# Editing a minibinder against bacillithiol transferase BstA

Target, BstA from the Bacteroidota/Chlorobiota group: MDNLEEKKYPIGKFQHPEKISDEEIVDHIKILKNFPKKLKHLVENLTDEQLDTPYRKGGWKIRQLIHHLADSHMNSFIRFKLALTEENPSIKTFDEKQWAELQDSFSMDIDSSLKILDGLHKRWVYELKCLTNKEFDHTFYHPEKKINISLKENLALYSWHCNHHLAHIKNLIKEKNWK

Starting minibinder: QTLAELLREYLSMLDNTSEWDQFQAYQRVRAASGGLFNVEEFDFSASADDDDEELDAEVEAIAAKLERLAQ

Predicted starting complex, target first:
């Protein structure tokens, strides 16, 4: 049913916490574990011209997307540690679009961000494998969305984030016939 | 809400909304598809910048593939 009041929310207001099963947690951790190697194999031999191609019309260049992955995942790892060591801490948000326009994101070679992701995900996965179900229920407060986000939900979000952006890059490479 | 309507919403949100909101829309498509939808297996190129015909075509292609897999 379409309701004029709900144009901002075309299917109605977002309402869930979805339950995330123990099996899904294991799968998400595996995705995070394998992500840096998958990304590196996908992009390490791209030329500067290829890296400076937007992954879609009006989107970021692949170069910017790779640096965004490092930036976003560093922020998420910090949020995990804050939620494990503090009671529902308010996290600092960041402006993804403005960060992507800084010189390192826009122009720098991707090697440093690939190395950041490699080291970051190794530490992240180690920590995740040590967490109990009770610890996965710890939350942080997102001040812009004005919601509490559990570590379980944040894990699922970043598992999707890995696959989401891998798909963007894979689709562009296929479309352009680069491999 | 139908699977096609949920797919349209998800695809129309890409790059236009926060990644949290995109993820929430993705989870709804997964639930409606019985867990069959995932970004790893489904190519899509539609974005909020594409016209409605391209979006509709992408939605139909994905929904048809999901229906075949669900048999």
């Amino acid at each position: 049913m379409d309701n004029l009041e709900e144009k901002k929310y075309p299917i109605g207001k977002f309402q869930h916490p979805e339950k995330i099963s123990d099996e899904e947690i294991v799968d998400h951790i595996k995705i995070l574990k394998n992500f840096p190697k998958k990304l590196k194999h996908l992009v390490e031999n791209l030329t500067d011209e290829q890296l400076d191609t937007p992954y879609r019309k009006g989107g970021w260049k692949i170069r910017q997307l790779i640096h965004h992955l490092a930036d976003s995942h560093m922020n998420s790892f910090i949020r995990f540690k804050l939620a494990l060591t503090e009671e529902n801490p308010s996290i600092k948000t960041f402006d993804e679009k403005q960060w992507a326009e800084l010189q390192d994101s826009f122009s720098m070679d991707i090697d440093s961000s690939l190395k950041i992701l490699d080291g970051l995900h190794k530490r992240w996965v180690y920590e995740l494998k040590c967490l109990t179900n009770k610890e996965f229920d710890h939350t942080f407060y997102h001040p812009e969305k004005k919601i509490n986000i559990s570590l379980k939900e944040n894990l699922a979000l970043y598992s999707w984030h890995c696959n989401h952006h891998l798909a963007h890059i894979k689709n562009l490479i296929k479309e352009k016939n680069w491999k | 809400q139908t699977l096609a309507e949920l797919l349209r919403e998800y695809l129309s949100m890409l790059d236009n909304t926060s990644e949290w909101d995109q993820f929430q829309a993705y989870q709804r498509v997964r639930a409606a598809s019985g867990g069959l939808f995932n970004v790893e297996e489904f190519d899509f190129s539609a974005s909020a910048d594409d016209d409605d015909e391209e979006l509709d075509a992408e939605v139909e292609a994905i929904a048809a593939k999901l229906e075949r897999l669900a048999q």

Every structure and outcome here was computed, and none was measured.

## Round 1

Prolines went in place of the binder's Leu14, which grazed target His164, and Glu19, which hydrogen-bonded to target His68, His161 and His165 and lay against Trp160. Predicted affinity decreased, and the variant was dropped. Its placement was uncertain. Proline can neither replace those hydrogen bonds nor readily continue a helix, so either edit may have hurt.

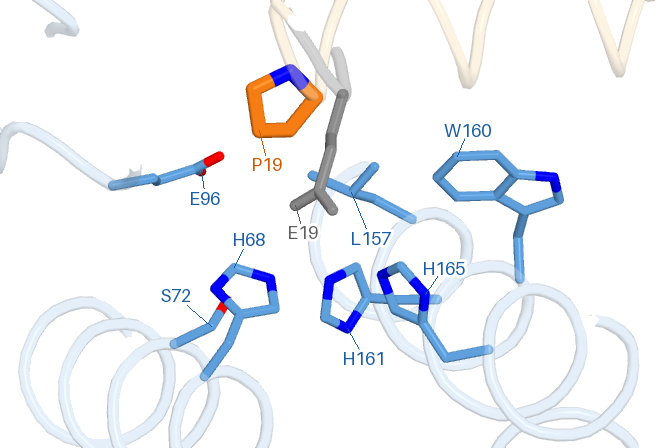
Proline in place of Glu19 near target His68, His161 and His165, overlaid on the earlier pose, with the old side chain gray, the new orange and the target blue. Only one of the repeated predictions is pictured each time, with dashes for its possible hydrogen bonds; the discussion ignores those that don't recur across predictions.

## Round 2

The binder received methionine in place of Leu6, which brushed target Ile11, and glutamine in place of the histidine-bonded Glu19. It scored far below the working design, with no reliable pose. Glutamine keeps glutamate's shape without its charge, so the charge may matter, though Met6 was not tested separately.

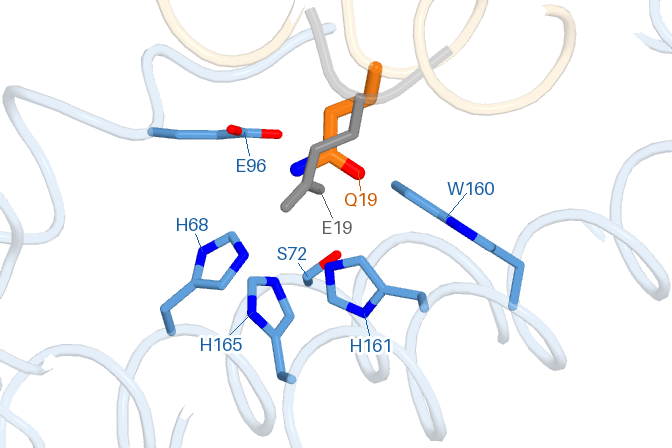
Glutamine in place of Glu19, overlaid on the earlier pose near target His68, His161 and His165.

## Round 3

This variant had asparagine in place of Gln24, leucine in place of Tyr26, arginine in place of Glu40 and methionine in place of Phe44. The originals had, respectively, grazed target His16, rested on Trp160, hydrogen-bonded to Asn163 and made a backbone hydrogen bond with Asn171. Computed binding went down sharply. No dependable arrangement emerged to show which edit was responsible.

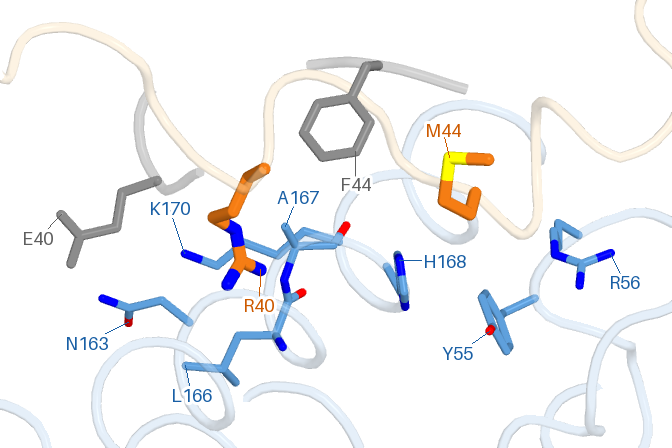
Arginine in place of Glu40 and methionine in place of Phe44, overlaid on the earlier pose near target Asn163 and Ala167.

## Round 4

The only edit was serine in place of Asp21, which formed a salt bridge with target Lys145. It was predicted to be deleterious and was discarded. The pose became uncertain, plausibly because a short, neutral serine cannot pair with the lysine's positive charge.

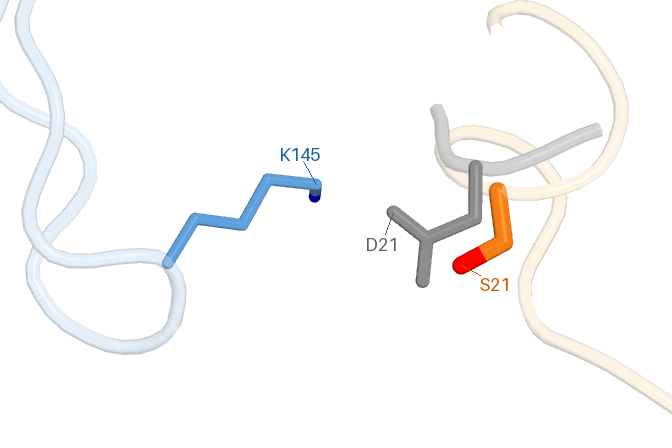
Serine in place of Asp21, beside target Lys145.

## Round 5

Isoleucine went in place of Leu6, leucine in place of Tyr10, serine in place of Asp15 and tryptophan in place of Glu19. Besides the contacts of Leu6 and Glu19, this involved Tyr10's hydrogen bond to target Trp160 and Asp15's bonds to target Tyr55 and Arg56. The variant was a much poorer predicted binder, without a settled position. Removing so much polar bonding at once probably contributed.

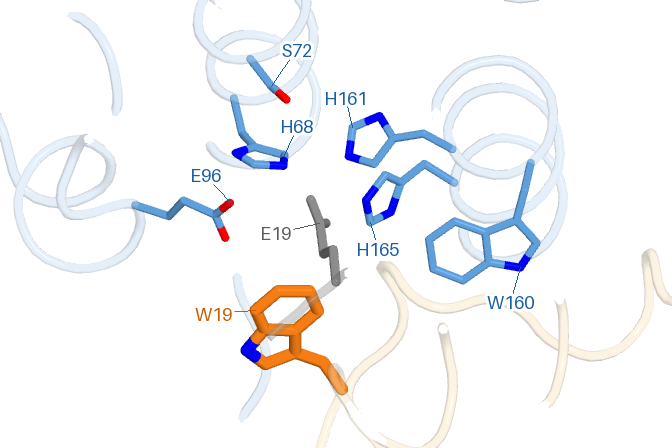
Tryptophan in place of Glu19, overlaid on the earlier pose near target His68, Trp160 and His161.

## Round 6

The edits were glutamine in place of both Glu9 and Glu19, tryptophan in place of Asp21 and isoleucine in place of Gln22. Glu9 had no lasting contact, while the others met the target's histidines, Lys145 and Trp160, respectively. Predicted affinity decreased greatly, and the pose was unreliable. Losing the acids at 19 and 21 was a likely cause, in line with rounds 2 and 4.

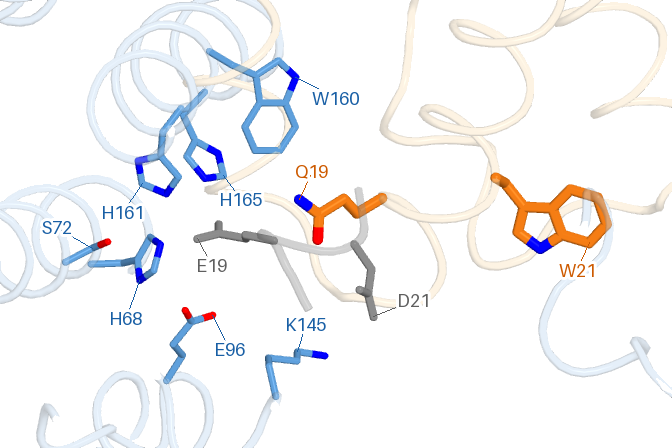
Glutamine in place of Glu19 and tryptophan in place of Asp21, overlaid on the earlier pose near target His161 and Lys145.

## Round 7

Phenylalanine was tried in place of Gln22, which leaned on target Trp160, with tyrosine in place of Phe44, backbone-bonded to target Asn171. The pair scored far below the working design and could not be placed with confidence. A rigid ring at 22 may have crowded the tryptophan, but Tyr44 could also have been responsible.

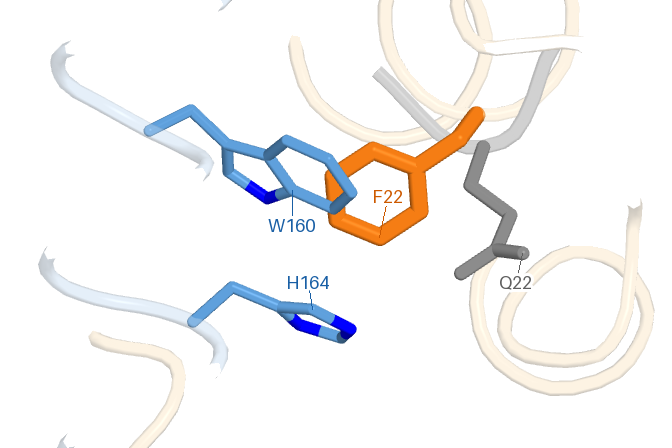
Phenylalanine in place of Gln22, overlaid on the earlier pose near target Trp160 and His164.

## Round 8

Aspartate went in place of Glu9, a first-helix residue with no persistent target contact. The edit was predicted to be neutral and was not kept. Asp9 stayed clear of the target too, so shortening the side chain at constant charge probably altered little.

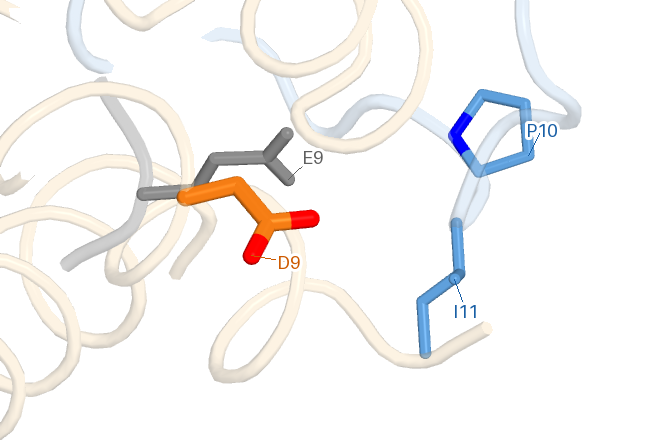
Aspartate in place of Glu9, with target Pro10 and Ile11.

## Round 9

This round put leucine in place of Tyr10, tyrosine in place of Phe23, aspartate in place of Ala46 and arginine in place of Glu67. Tyr10 had bonded to target Trp160, and Phe23 had nestled against target Ala156, Leu157 and Trp160; the others had no regular partners. Computed binding went down steeply, leaving the pose in doubt. Possible causes included the lost hydroxyl at 10 and a new one in the nonpolar surroundings of 23.

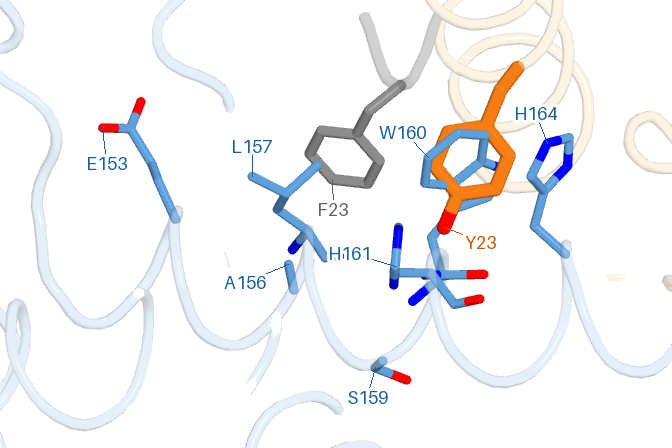
Tyrosine in place of Phe23, overlaid on the earlier pose near target Ala156, Leu157 and Trp160.

## Round 10

The binder took serine in place of Asp15, phenylalanine in place of Arg28, and glutamate in place of both Val39 and Phe44. Asp15 had paired with target Arg56, Val39 had touched Asn163 and Phe44 had bonded to Asn171, while Arg28 was unengaged. The set was predicted to be strongly deleterious and gave no trustworthy pose. It removed a salt bridge and put charges at hydrophobic positions, either of which might have been costly.

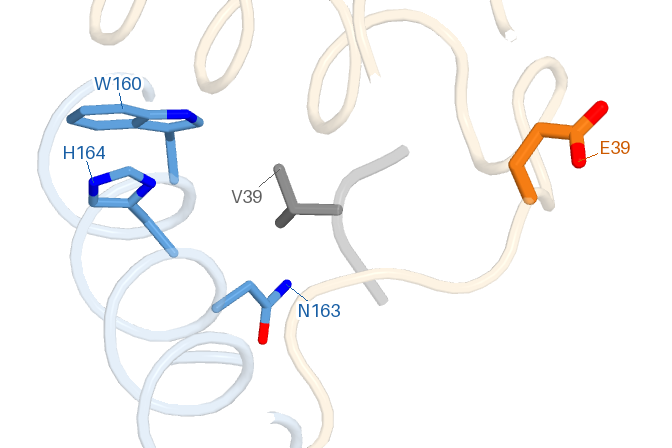
Glutamate in place of Val39, overlaid on the earlier pose near target Asn163 and His164.

## Round 11

Leucine went in place of Val39, which rested on target Asn163, and tyrosine in place of Ser47, which skimmed target Arg56. This was a far poorer predicted binder. Both loop residues had grown, but with the pose unresolved, contacts offered no explanation.

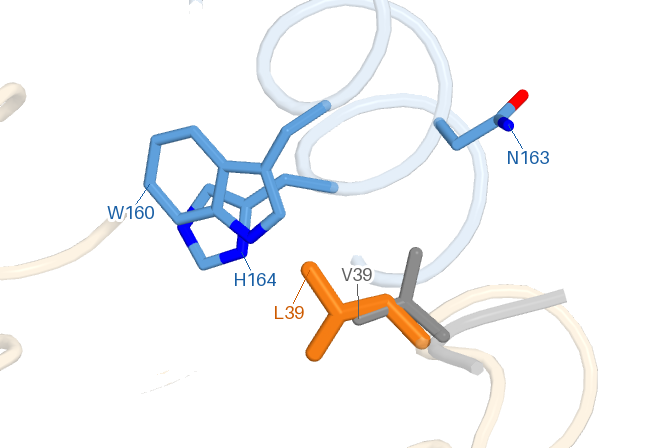
Leucine in place of Val39, overlaid on the earlier pose near target Trp160, Asn163 and His164.

## Round 12

The edits were asparagine in place of Asp15, methionine in place of Glu19, tyrosine in place of Gln24 and aspartate in place of Glu40. The originals met target Arg56, the histidine cluster, His16 and Asn163, respectively. Predicted affinity decreased sharply, and the placement was again doubtful. Neutralizing positions 15 and 19 may have undone important polar bonds.

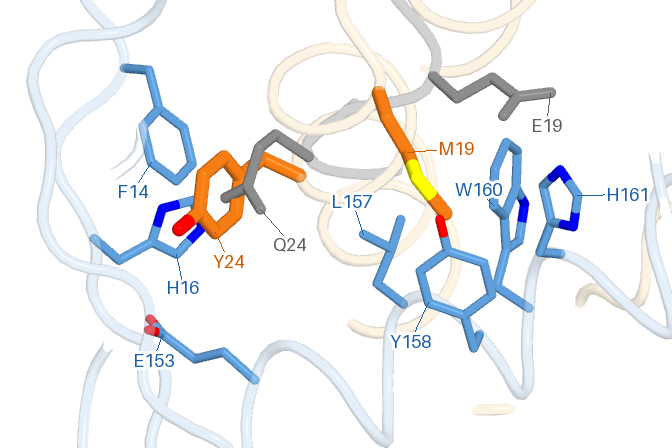
Methionine in place of Glu19 and tyrosine in place of Gln24, overlaid on the earlier pose near target His16, Trp160 and His161.

## Round 13

Leucine was introduced in place of both Gln24, in light contact with target His16, and Val39, against target Asn163. Computed binding went up, and this became the working design.

Leu24 settled against the target loop at Gln15, His16 and Pro17, and Leu39 reached target His164 as well as Asn163. The binder's Trp20 and Phe23 also gained contact with Pro17. Broader nonpolar packing probably helped, although neither edit was isolated. Leu39's presence here suggested that Tyr47 had been the trouble in round 11, unless Leu24 was compensating.

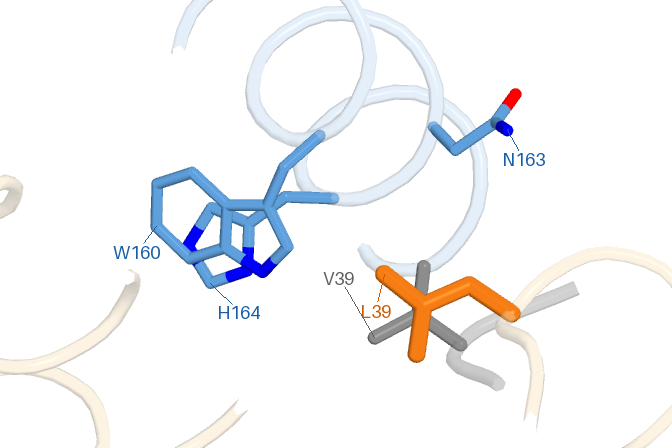
Leucine in place of Val39, with target Trp160, Asn163 and His164.

## Round 14

Threonine went in place of the histidine-bonded Glu19, and glutamine in place of Trp20, whose ring lay against target Pro17, Lys145, Ile147, Ile149 and Leu157. The variant scored far below the working design and lacked a credible pose. Threonine was probably too short to reach the histidines, and glutamine too small and polar to cover the ring's patch; their effects could not be separated.

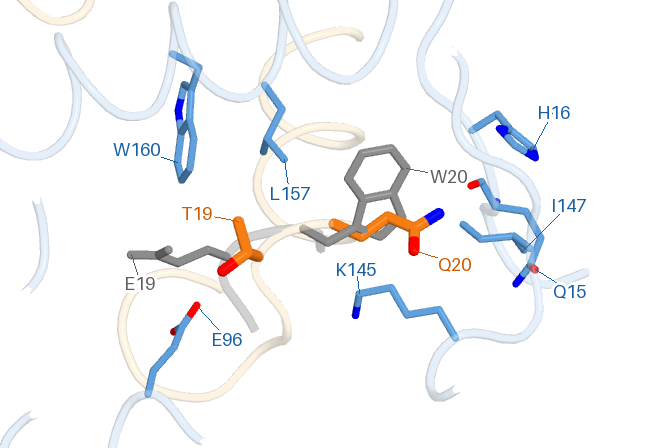
Glutamine in place of Trp20 and threonine in place of Glu19, overlaid on the earlier pose near target Ile147, Leu157 and Trp160.

## Round 15

The sole edit was methionine in place of Gln22, which lay on target Trp160. It was predicted to be beneficial and joined the working design.

Met22 kept that contact, and elsewhere the binder's Asp49 formed a salt bridge with target Arg56. A flexible, sulfur-bearing chain likely suited the indole ring better than a polar amide did. Branched isoleucine and rigid phenylalanine might have fitted less well, but both had come with other edits.

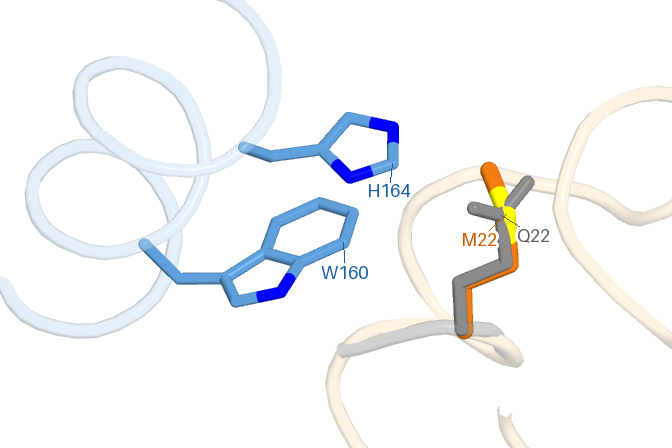
Methionine in place of Gln22, with target Trp160 and His164.

## Round 16

This variant carried glutamate in place of Arg30, arginine in place of Ala31, isoleucine in place of Phe44 and alanine in place of Glu67. Only Phe44 had steady contacts, with target Ala167 and, through its backbone, Asn171. Predicted affinity increased, and all four edits were carried forward.

Arg31 formed salt bridges with target Glu18 and Glu24 and a hydrogen bond to the backbone of Lys19. The binder's Gln27 also engaged target Glu18, and its Trp20 reached Gln15. Ile44 kept the backbone bond, while Ala67 made no lasting contact. Against this, Glu30 sat near the like-charged target Glu24, and the binder lost Glu19's bond to His68 and Asp49's bridge to Arg56. Arginine's long reach into an acidic patch plausibly outweighed these costs, though it was never tested alone.

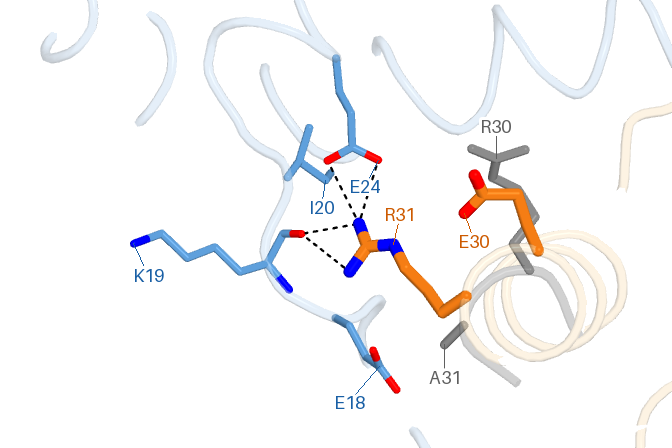
Arginine in place of Ala31 and glutamate in place of Arg30, with target Glu18, Lys19 and Glu24.

## Round 17

Aspartate went in place of Tyr10, hydrogen-bonded to target Trp160, and leucine in place of Ile44, backbone-bonded to target Asn171. Computed binding went down heavily, so both were discarded. No firm pose remained. Leucine offers the same backbone groups, whereas aspartate lacks tyrosine's reach, making position 10 the likelier cause.

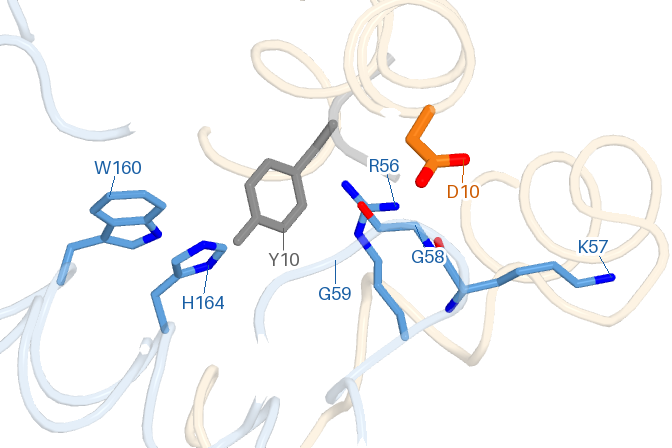
Aspartate in place of Tyr10, overlaid on the earlier pose near target Arg56, Trp160 and His164.

## The final design

The best design came from round 16 and combined Met22, Leu24, Glu30, Arg31, Leu39, Ile44 and Ala67. It scored far above the start, with a confidently predicted interface.

Final sequence: QTLAELLREYLSMLDNTSEWDMFLAYQRVERASGGLFNLEEFDISASADDDDEELDAEVEAIAAKLARLAQ

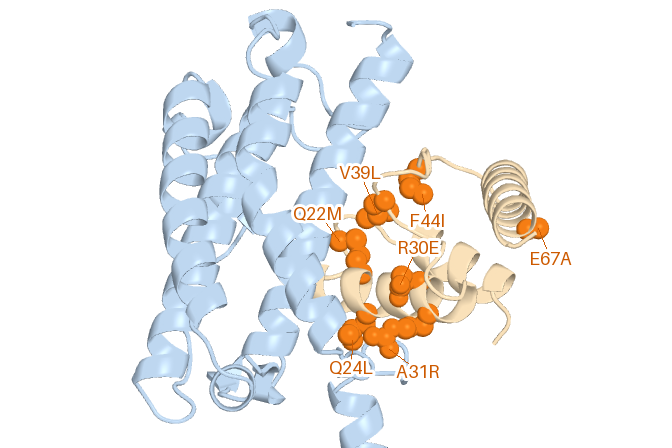
The final complex, with the target pale blue, the binder pale orange and side chains that differ from the start as orange spheres.

## What BstA wants from a binder

The predictions favored a largely hydrophobic face on the binder's second helix: aromatic Trp20 against target Ile147, Ile149 and Leu157; Phe23, Tyr26 and flexible Met22 around target Trp160; and Leu24 on the loop at target Pro17. In the binder's following loop, Leu39 covered target Asn163 and His164.

Around this core they favored matched polar groups: Glu19 at target His161 and His165, Asp15 at Arg56, Asp21 near Lys145, Tyr10 at Trp160, and Arg31 at Glu18 and Glu24. Only the edits at 21 and 22 showed an effect in isolation, so the other preferences are less certain.

The predictions argued against removing the acids at 15, 19 or 21, shrinking the aromatics at 10, 20 or 26, and adding polarity at 23 or 39. Every variant that did so was a poorer predicted binder.